Researcher: The target is translation initiation factor IF-1 from Phytoplasma, with this sequence: MDKSNIKDARVVGVFPNATFQLELLDNKKVIFARISGKIKVNNIRILLGDRVQVDSTKRIVYRYIDKNIDKK

The starting binder is a nanobody: QVQLQESGGGLVQAGGSLRLSCAASGTTYIITSMGWYRQAPGKEREFVATIYLRGIISYADSVKGRFTISRDNAKNTVYLQMNSLKPEDTAVYYCAVLTLPPGDPDNPEEYWGQGTQVTVSS

Co-folded model of the target and the binder:
Amino acid sequence: MDKSNIKDARVVGVFPNATFQLELLDNKKVIFARISGKIKVNNIRILLGDRVQVDSTKRIVYRYIDKNIDKK
Amino acid sequence: QVQLQESGGGLVQAGGSLRLSCAASGTTYIITSMGWYRQAPGKEREFVATIYLRGIISYADSVKGRFTISRDNAKNTVYLQMNSLKPEDTAVYYCAVLTLPPGDPDNPEEYWGQGTQVTVSS
């Protein structure tokens, strides 16, 4: 599938079954997403307030650890 | 069916303050966010501020430091305190609410108020 449409988002909500409410940084729209297999097998925890990347299939594929990225 | 009642708009001089309120009723679903958008004549609707269920707050750059969003969870009510108002803040302000039906996270429901006019005179 086309993975080229990756968007930056902020985790604004955490829900059961590893479901996350994300606010997209470019347009402030809200989507609901789940973790990707890569996130799951690497035991990466996604917490409220985290910066993440989400793909076009509504899967979280990356978690930023540098707080300076969301500074503004 | 979610119903939204907005109040608090009006006419105010530049530099003044207004407080908008929006009460949500008619749902047992989780309200995952409550927020405000505005639309001036001849312009597209623009984001103003949102407060999420878990306490994250987001503001448009144009209102940071002047506007404060808050919510009263017991009343399902969101407020927008607008200070240091400018003529460019003149617009119809819409309350927006996002709900999440139980067991269906792929189909959030979005509801909009009818809008309240804010006019800031120079």

Where does it sit?

Modeller: On a site made mostly of strands, where the target's hydrophobic Val12, Phe15, Val30 and Phe32 mix with polar Arg10, Gln21, Glu23 and Lys28, and a loop adds Leu48. Numbering is sequential along each chain, not an antibody scheme. Every structure and change in binding here is a computational prediction, not an observation.

Researcher: Take T32Y in CDR1, where the binder's Thr32 lies against the target's Phe15 and Phe32 and hydrogen-bonds to Gln21.

Modeller: That candidate is less likely to bind, by the model, so the start remains the running best. It cannot be placed reliably, leaving its contacts unknown. Tyrosine may be too large for this spot.

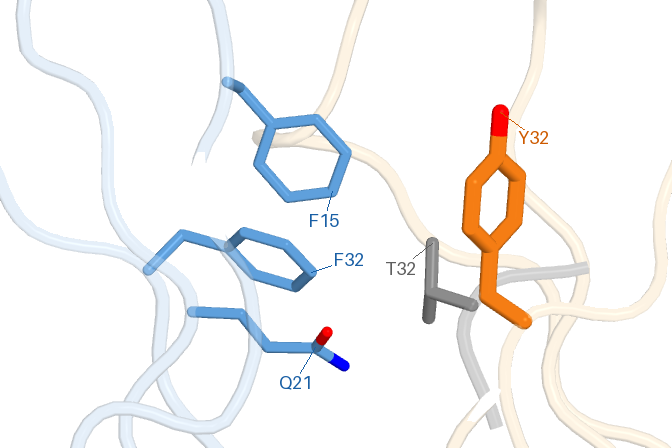
T32Y beside target Phe15, Gln21 and Phe32, with the old side chain gray, the new one orange and target residues blue. The close-ups each come from a single predicted structure, whose polar contacts are dashed; some don't hold up in repeat predictions, and the text doesn't count them.

Researcher: What about R54S? Arg54 in CDR2 rests on the target's Leu48.

Modeller: This swap is expected to help, and the candidate becomes the running best. Ser54 keeps Leu48 and adds a hydrogen bond to the target's backbone at Val12. A short side chain probably sets its hydroxyl at the right distance, with less flexibility to give up than arginine.

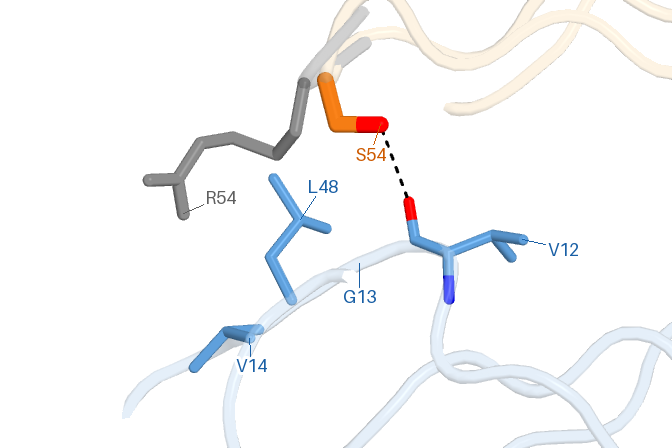
R54S with target Val12, Gly13, Val14 and Leu48.

Researcher: And Y52F? Tyr52 in CDR2 contacts the target's Val12, Gln21, Glu23 and Val30, and hydrogen-bonds to Glu23.

Modeller: Predicted binding hardly moves, so Tyr52 stays. Phenylalanine loses Glu23 but keeps the rest, suggesting that the ring matters more than its hydroxyl.

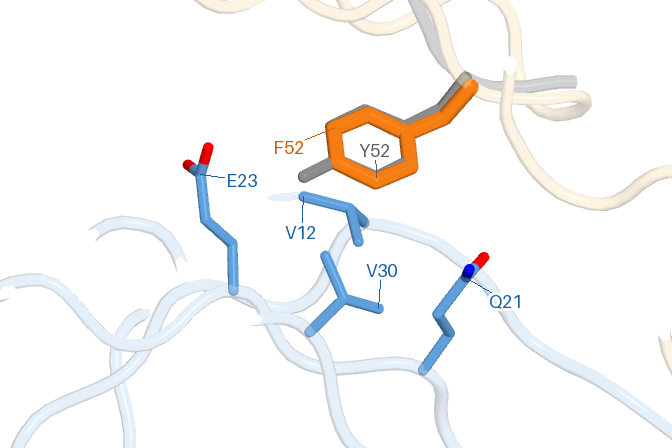
Y52F among target Val12, Gln21, Glu23 and Val30.

Researcher: Ser58 in CDR2 also hydrogen-bonds to the target's Glu23. How does S58A fare?

Modeller: It is expected to hurt and is dropped. Alanine only grazes the target's Arg10 and Glu23. Since the swap removes just the hydroxyl, the lost hydrogen bond is the likely cost.

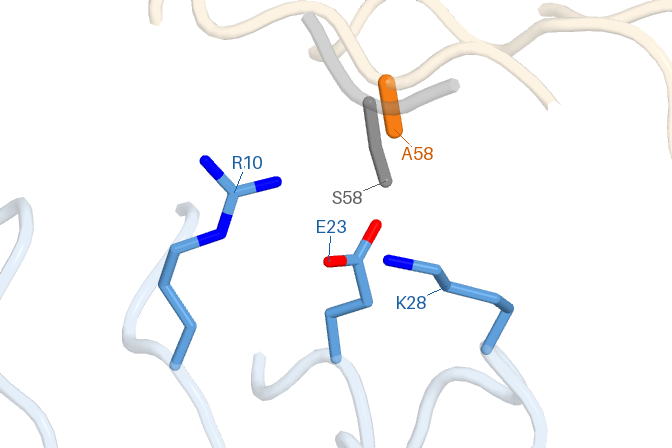
S58A near target Arg10, Glu23 and Lys28.

Researcher: What of Y59F, where Tyr59 in CDR2 just brushes the target's Lys28?

Modeller: The model finds it about as likely to bind, and the running best stands. Phenylalanine is equally peripheral, so the hydroxyl seems to contribute little.

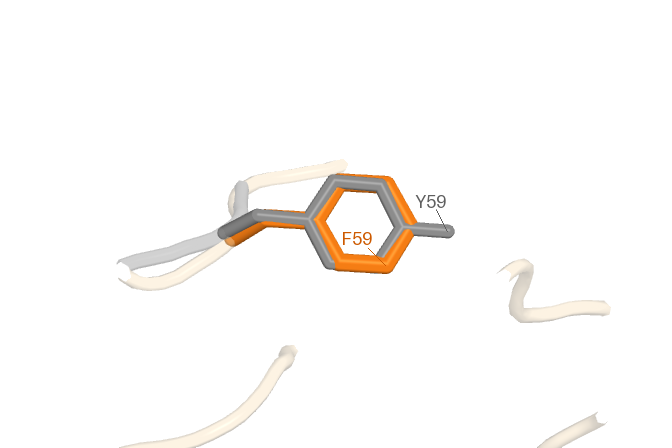
Y59F, with no target residue close enough to be drawn.

Researcher: Consider S54I. Ser54 touches the target's Leu48 and bonds to the Val12 backbone.

Modeller: By the model, this candidate is far less likely to bind, so Ser54 stays. Isoleucine still meets Leu48, but the hydrogen bond goes, and the binder's Ile56 loses Leu48. Arginine lacked that bond too, so branched bulk disturbing the loop may add to the damage.

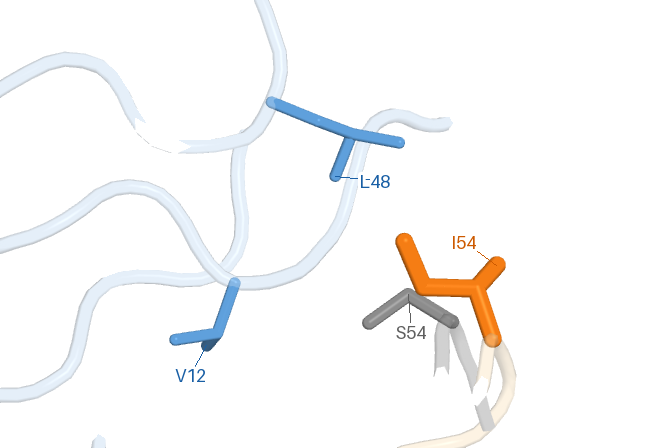
S54I beside target Val12 and Leu48.

Researcher: And S33Y? Ser33 in CDR1 makes only faint contact with the target's Gln21.

Modeller: The swap is expected to hurt and is not kept. Tyrosine reaches the target's Val30, while the binder's Leu98 loses it. The ring apparently competes for a surface already covered.

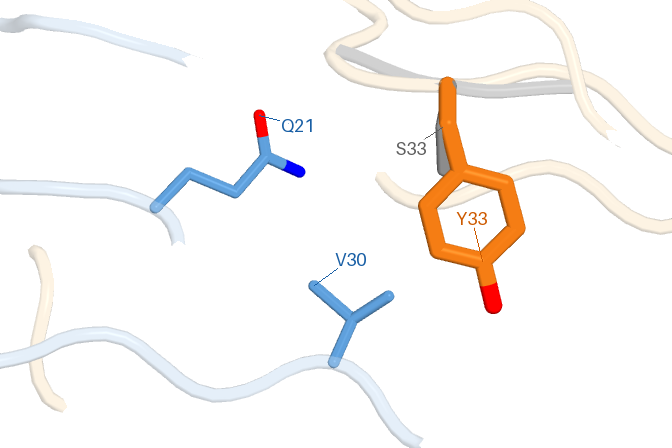
S33Y with target Gln21 and Val30.

Researcher: How about S58V, replacing the serine bonded to the target's Glu23?

Modeller: It is expected to hurt badly, so serine stays. Valine scarcely reaches Glu23 and cannot hydrogen-bond to it. The binder's Tyr52 also stops packing against Glu23, and its framework Phe47 leaves the target's Lys28, so the extra bulk may push the surfaces apart.

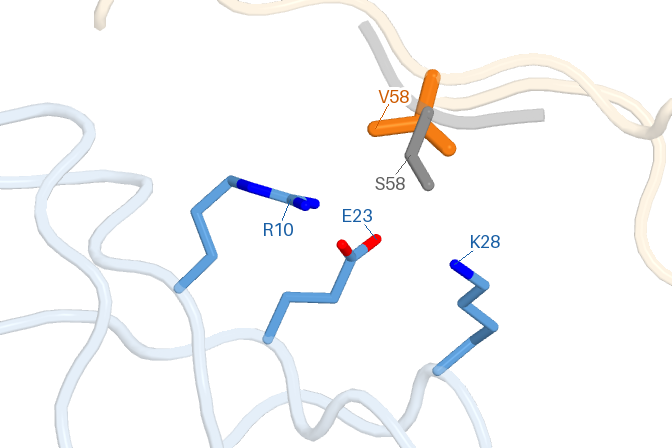
S58V near target Arg10, Glu23 and Lys28.

Researcher: Leu100 in CDR3 lies across the target's Phe15 and Phe32. What does L100N do?

Modeller: The predicted effect is neutral, and Leu100 remains. Asparagine keeps only a glancing contact with Phe32. The contacts don't explain why losing that packing costs so little.

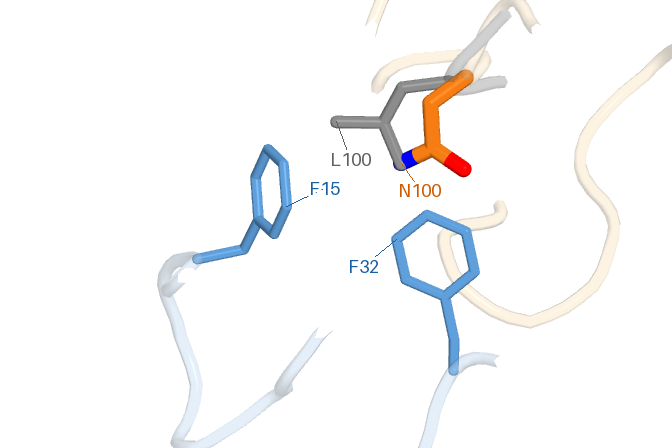
L100N beside target Phe15 and Phe32.

Researcher: What about S58K, at the serine that hydrogen-bonds to the target's Glu23?

Modeller: That candidate is much less likely to bind, by the model, and is set aside. Lysine lies against Glu23 without forming a salt bridge, and brings its positive charge near the target's Arg10. The binder's Phe47, Tyr52 and Pro105 lose their packing with Lys28, Glu23 and Thr19, respectively. Repulsion may contribute, but uncharged valine causes similar losses, which points to size and the missing hydroxyl as well.

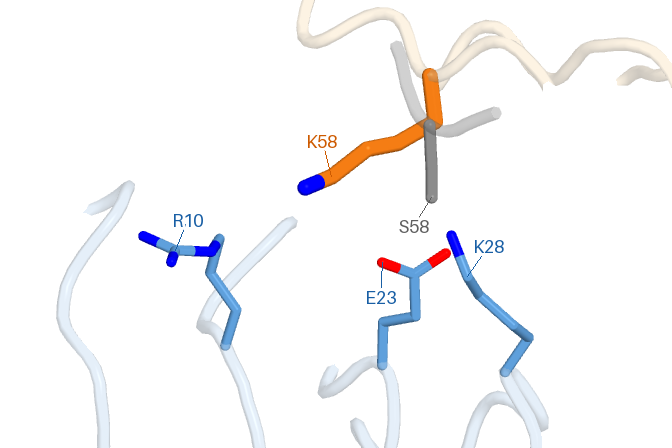
S58K among target Arg10, Glu23 and Lys28.

Researcher: Take I56F, where Ile56 in CDR2 nestles against the target's Val12 and Leu48.

Modeller: It is expected neither to help nor to hurt, so Ile56 stays. Phenylalanine keeps Val12 and trades Leu48 for Arg10 and Gly49, apparently an even exchange.

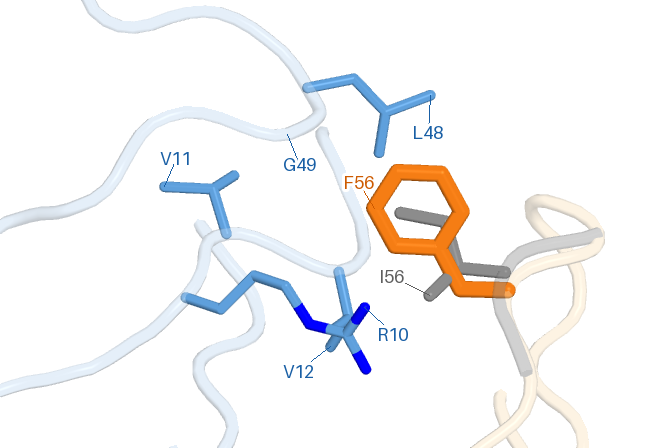
I56F with target Arg10, Val11, Val12, Leu48 and Gly49.

Researcher: And I57V? Ile57 in CDR2 only skims the target's Arg10.

Modeller: The model sees no real difference, and the running best is unchanged. Val57 hydrogen-bonds to Arg10 through its own backbone, while the binder's Leu98 loses the target's Val30. The gain and loss may cancel.

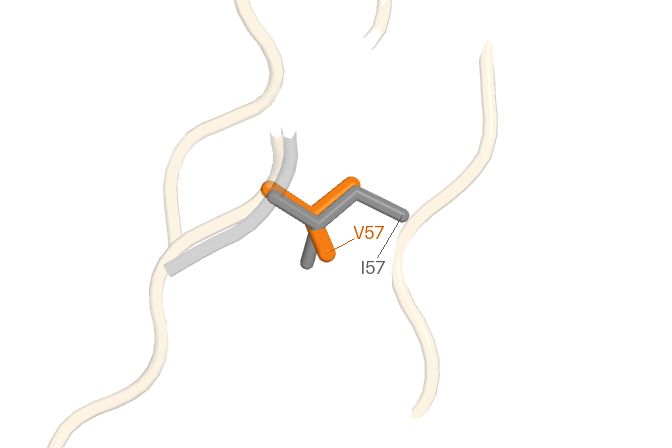
I57V, with no target residue near enough to be drawn.

Researcher: Pro108 in CDR3 leans on the target's Phe32. How does P108T compare?

Modeller: It is about as likely to bind, by the model, so proline remains. Threonine keeps the contact, suggesting that proline's rigid ring is not essential.

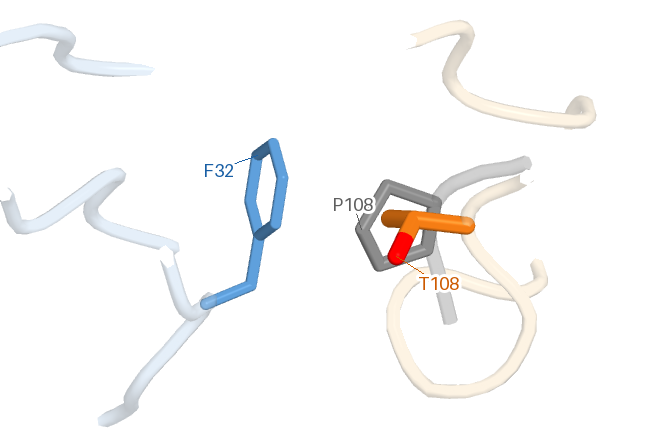
P108T beside target Phe32.

Researcher: What happens with S58I, replacing that serine partner of the target's Glu23?

Modeller: This swap is expected to hurt severely and is discarded. No trustworthy bound arrangement emerges, so its contacts are unknown. The pattern fits a tight polar spot: removing the hydroxyl costs something, and adding bulk costs more.

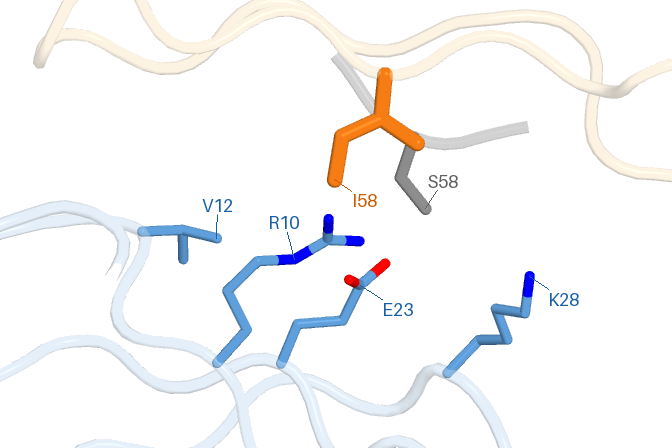
S58I with target Arg10, Val12, Glu23 and Lys28.

Researcher: Consider Y52H. Tyr52 spans the target's Val12, Gln21 and Val30 and bonds to Glu23.

Modeller: The model makes this candidate far less likely to bind, and Tyr52 stays. Its position on the target is too uncertain to give contacts. Since phenylalanine is tolerated, histidine's smaller, more polar ring is probably a poor cover for the valines.

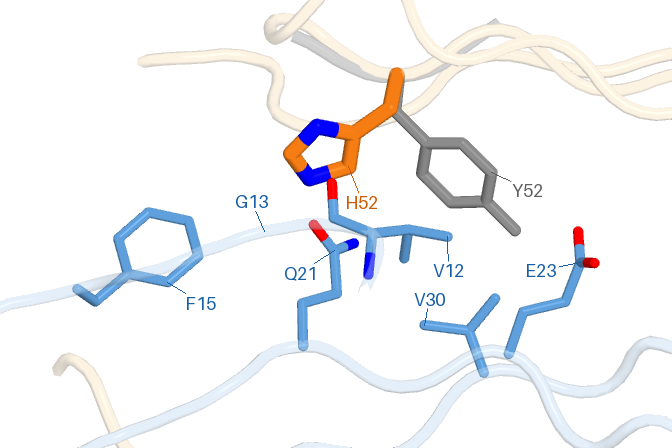
Y52H laid onto the earlier design's pose, with target Val12, Gly13, Phe15, Gln21, Glu23 and Val30.

Researcher: What about L98I? Leu98 in CDR3 sits against the target's Val30.

Modeller: It is more likely to bind, by the model, and becomes the running best, carrying Ser54 along. Isoleucine keeps Val30 and also reaches the target's Phe32. It is the same size as leucine but branches nearer the backbone, which seems to fit this hydrophobic patch better.

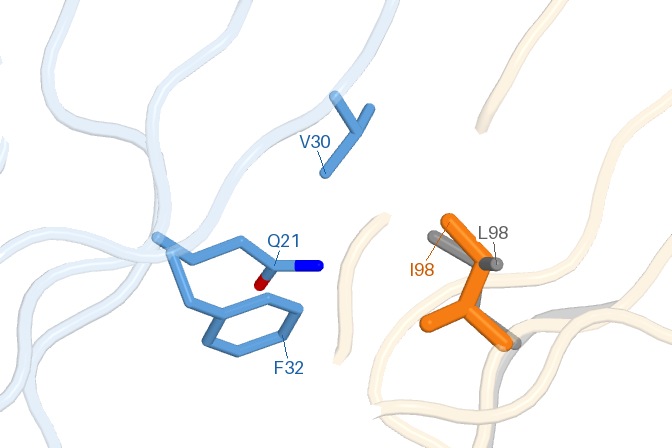
L98I with target Gln21, Val30 and Phe32.

Researcher: And Y52F on this background? Tyr52 still contacts the target's Val12, Gln21 and Val30 and bonds to Glu23.

Modeller: Again predicted binding is about level, so tyrosine stays. The ring keeps its other partners but loses Glu23, and a salt bridge between the binder's Asp106 and the target's Arg34 also disappears. Neither interaction seems decisive here.

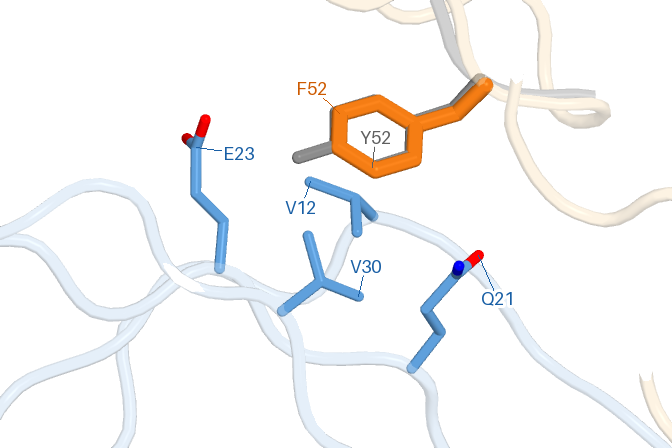
Y52F on the Ile98 background, with target Val12, Gln21, Glu23 and Val30.

Researcher: Which design comes out best overall?

Modeller: The one carrying R54S and L98I: QVQLQESGGGLVQAGGSLRLSCAASGTTYIITSMGWYRQAPGKEREFVATIYLSGIISYADSVKGRFTISRDNAKNTVYLQMNSLKPEDTAVYYCAVITLPPGDPDNPEEYWGQGTQVTVSS

By the model, it is far more likely to bind than the start, though its predicted interface is only moderately confident.

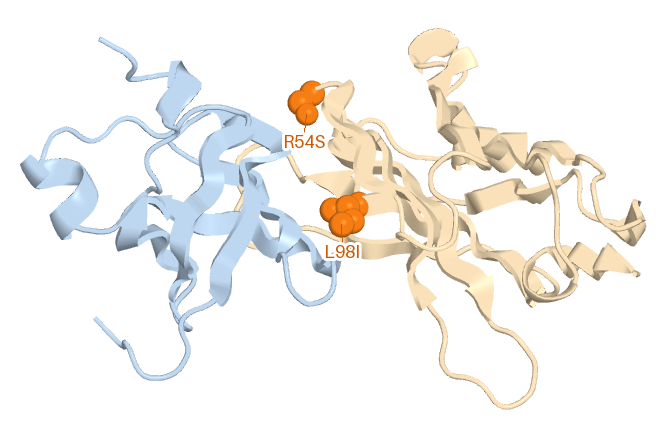
The whole final complex, with the target pale blue, the binder pale orange and the side chains that differ from the start as orange spheres.

Researcher: So what does this target want from a binder?

Modeller: The predictions favor small hydroxyl side chains at its polar footholds: Ser54 for the target's Val12 backbone and Ser58 for Glu23. They favor well-fitted cover for its hydrophobic surface, with tyrosine or phenylalanine at binder position 52 over Val12 and Val30, and Ile98 across Val30 and Phe32. The binder's Thr32 is worth keeping against the target's Phe15, Phe32 and Gln21. Binder positions 56, 57, 59, 100 and 108 each tolerate the swap tried, without predicted gain. The predictions argue against tyrosine at 32 or 33, histidine at 52, isoleucine at 54, and losing the hydroxyl at 58, especially to a bulkier or positively charged side chain.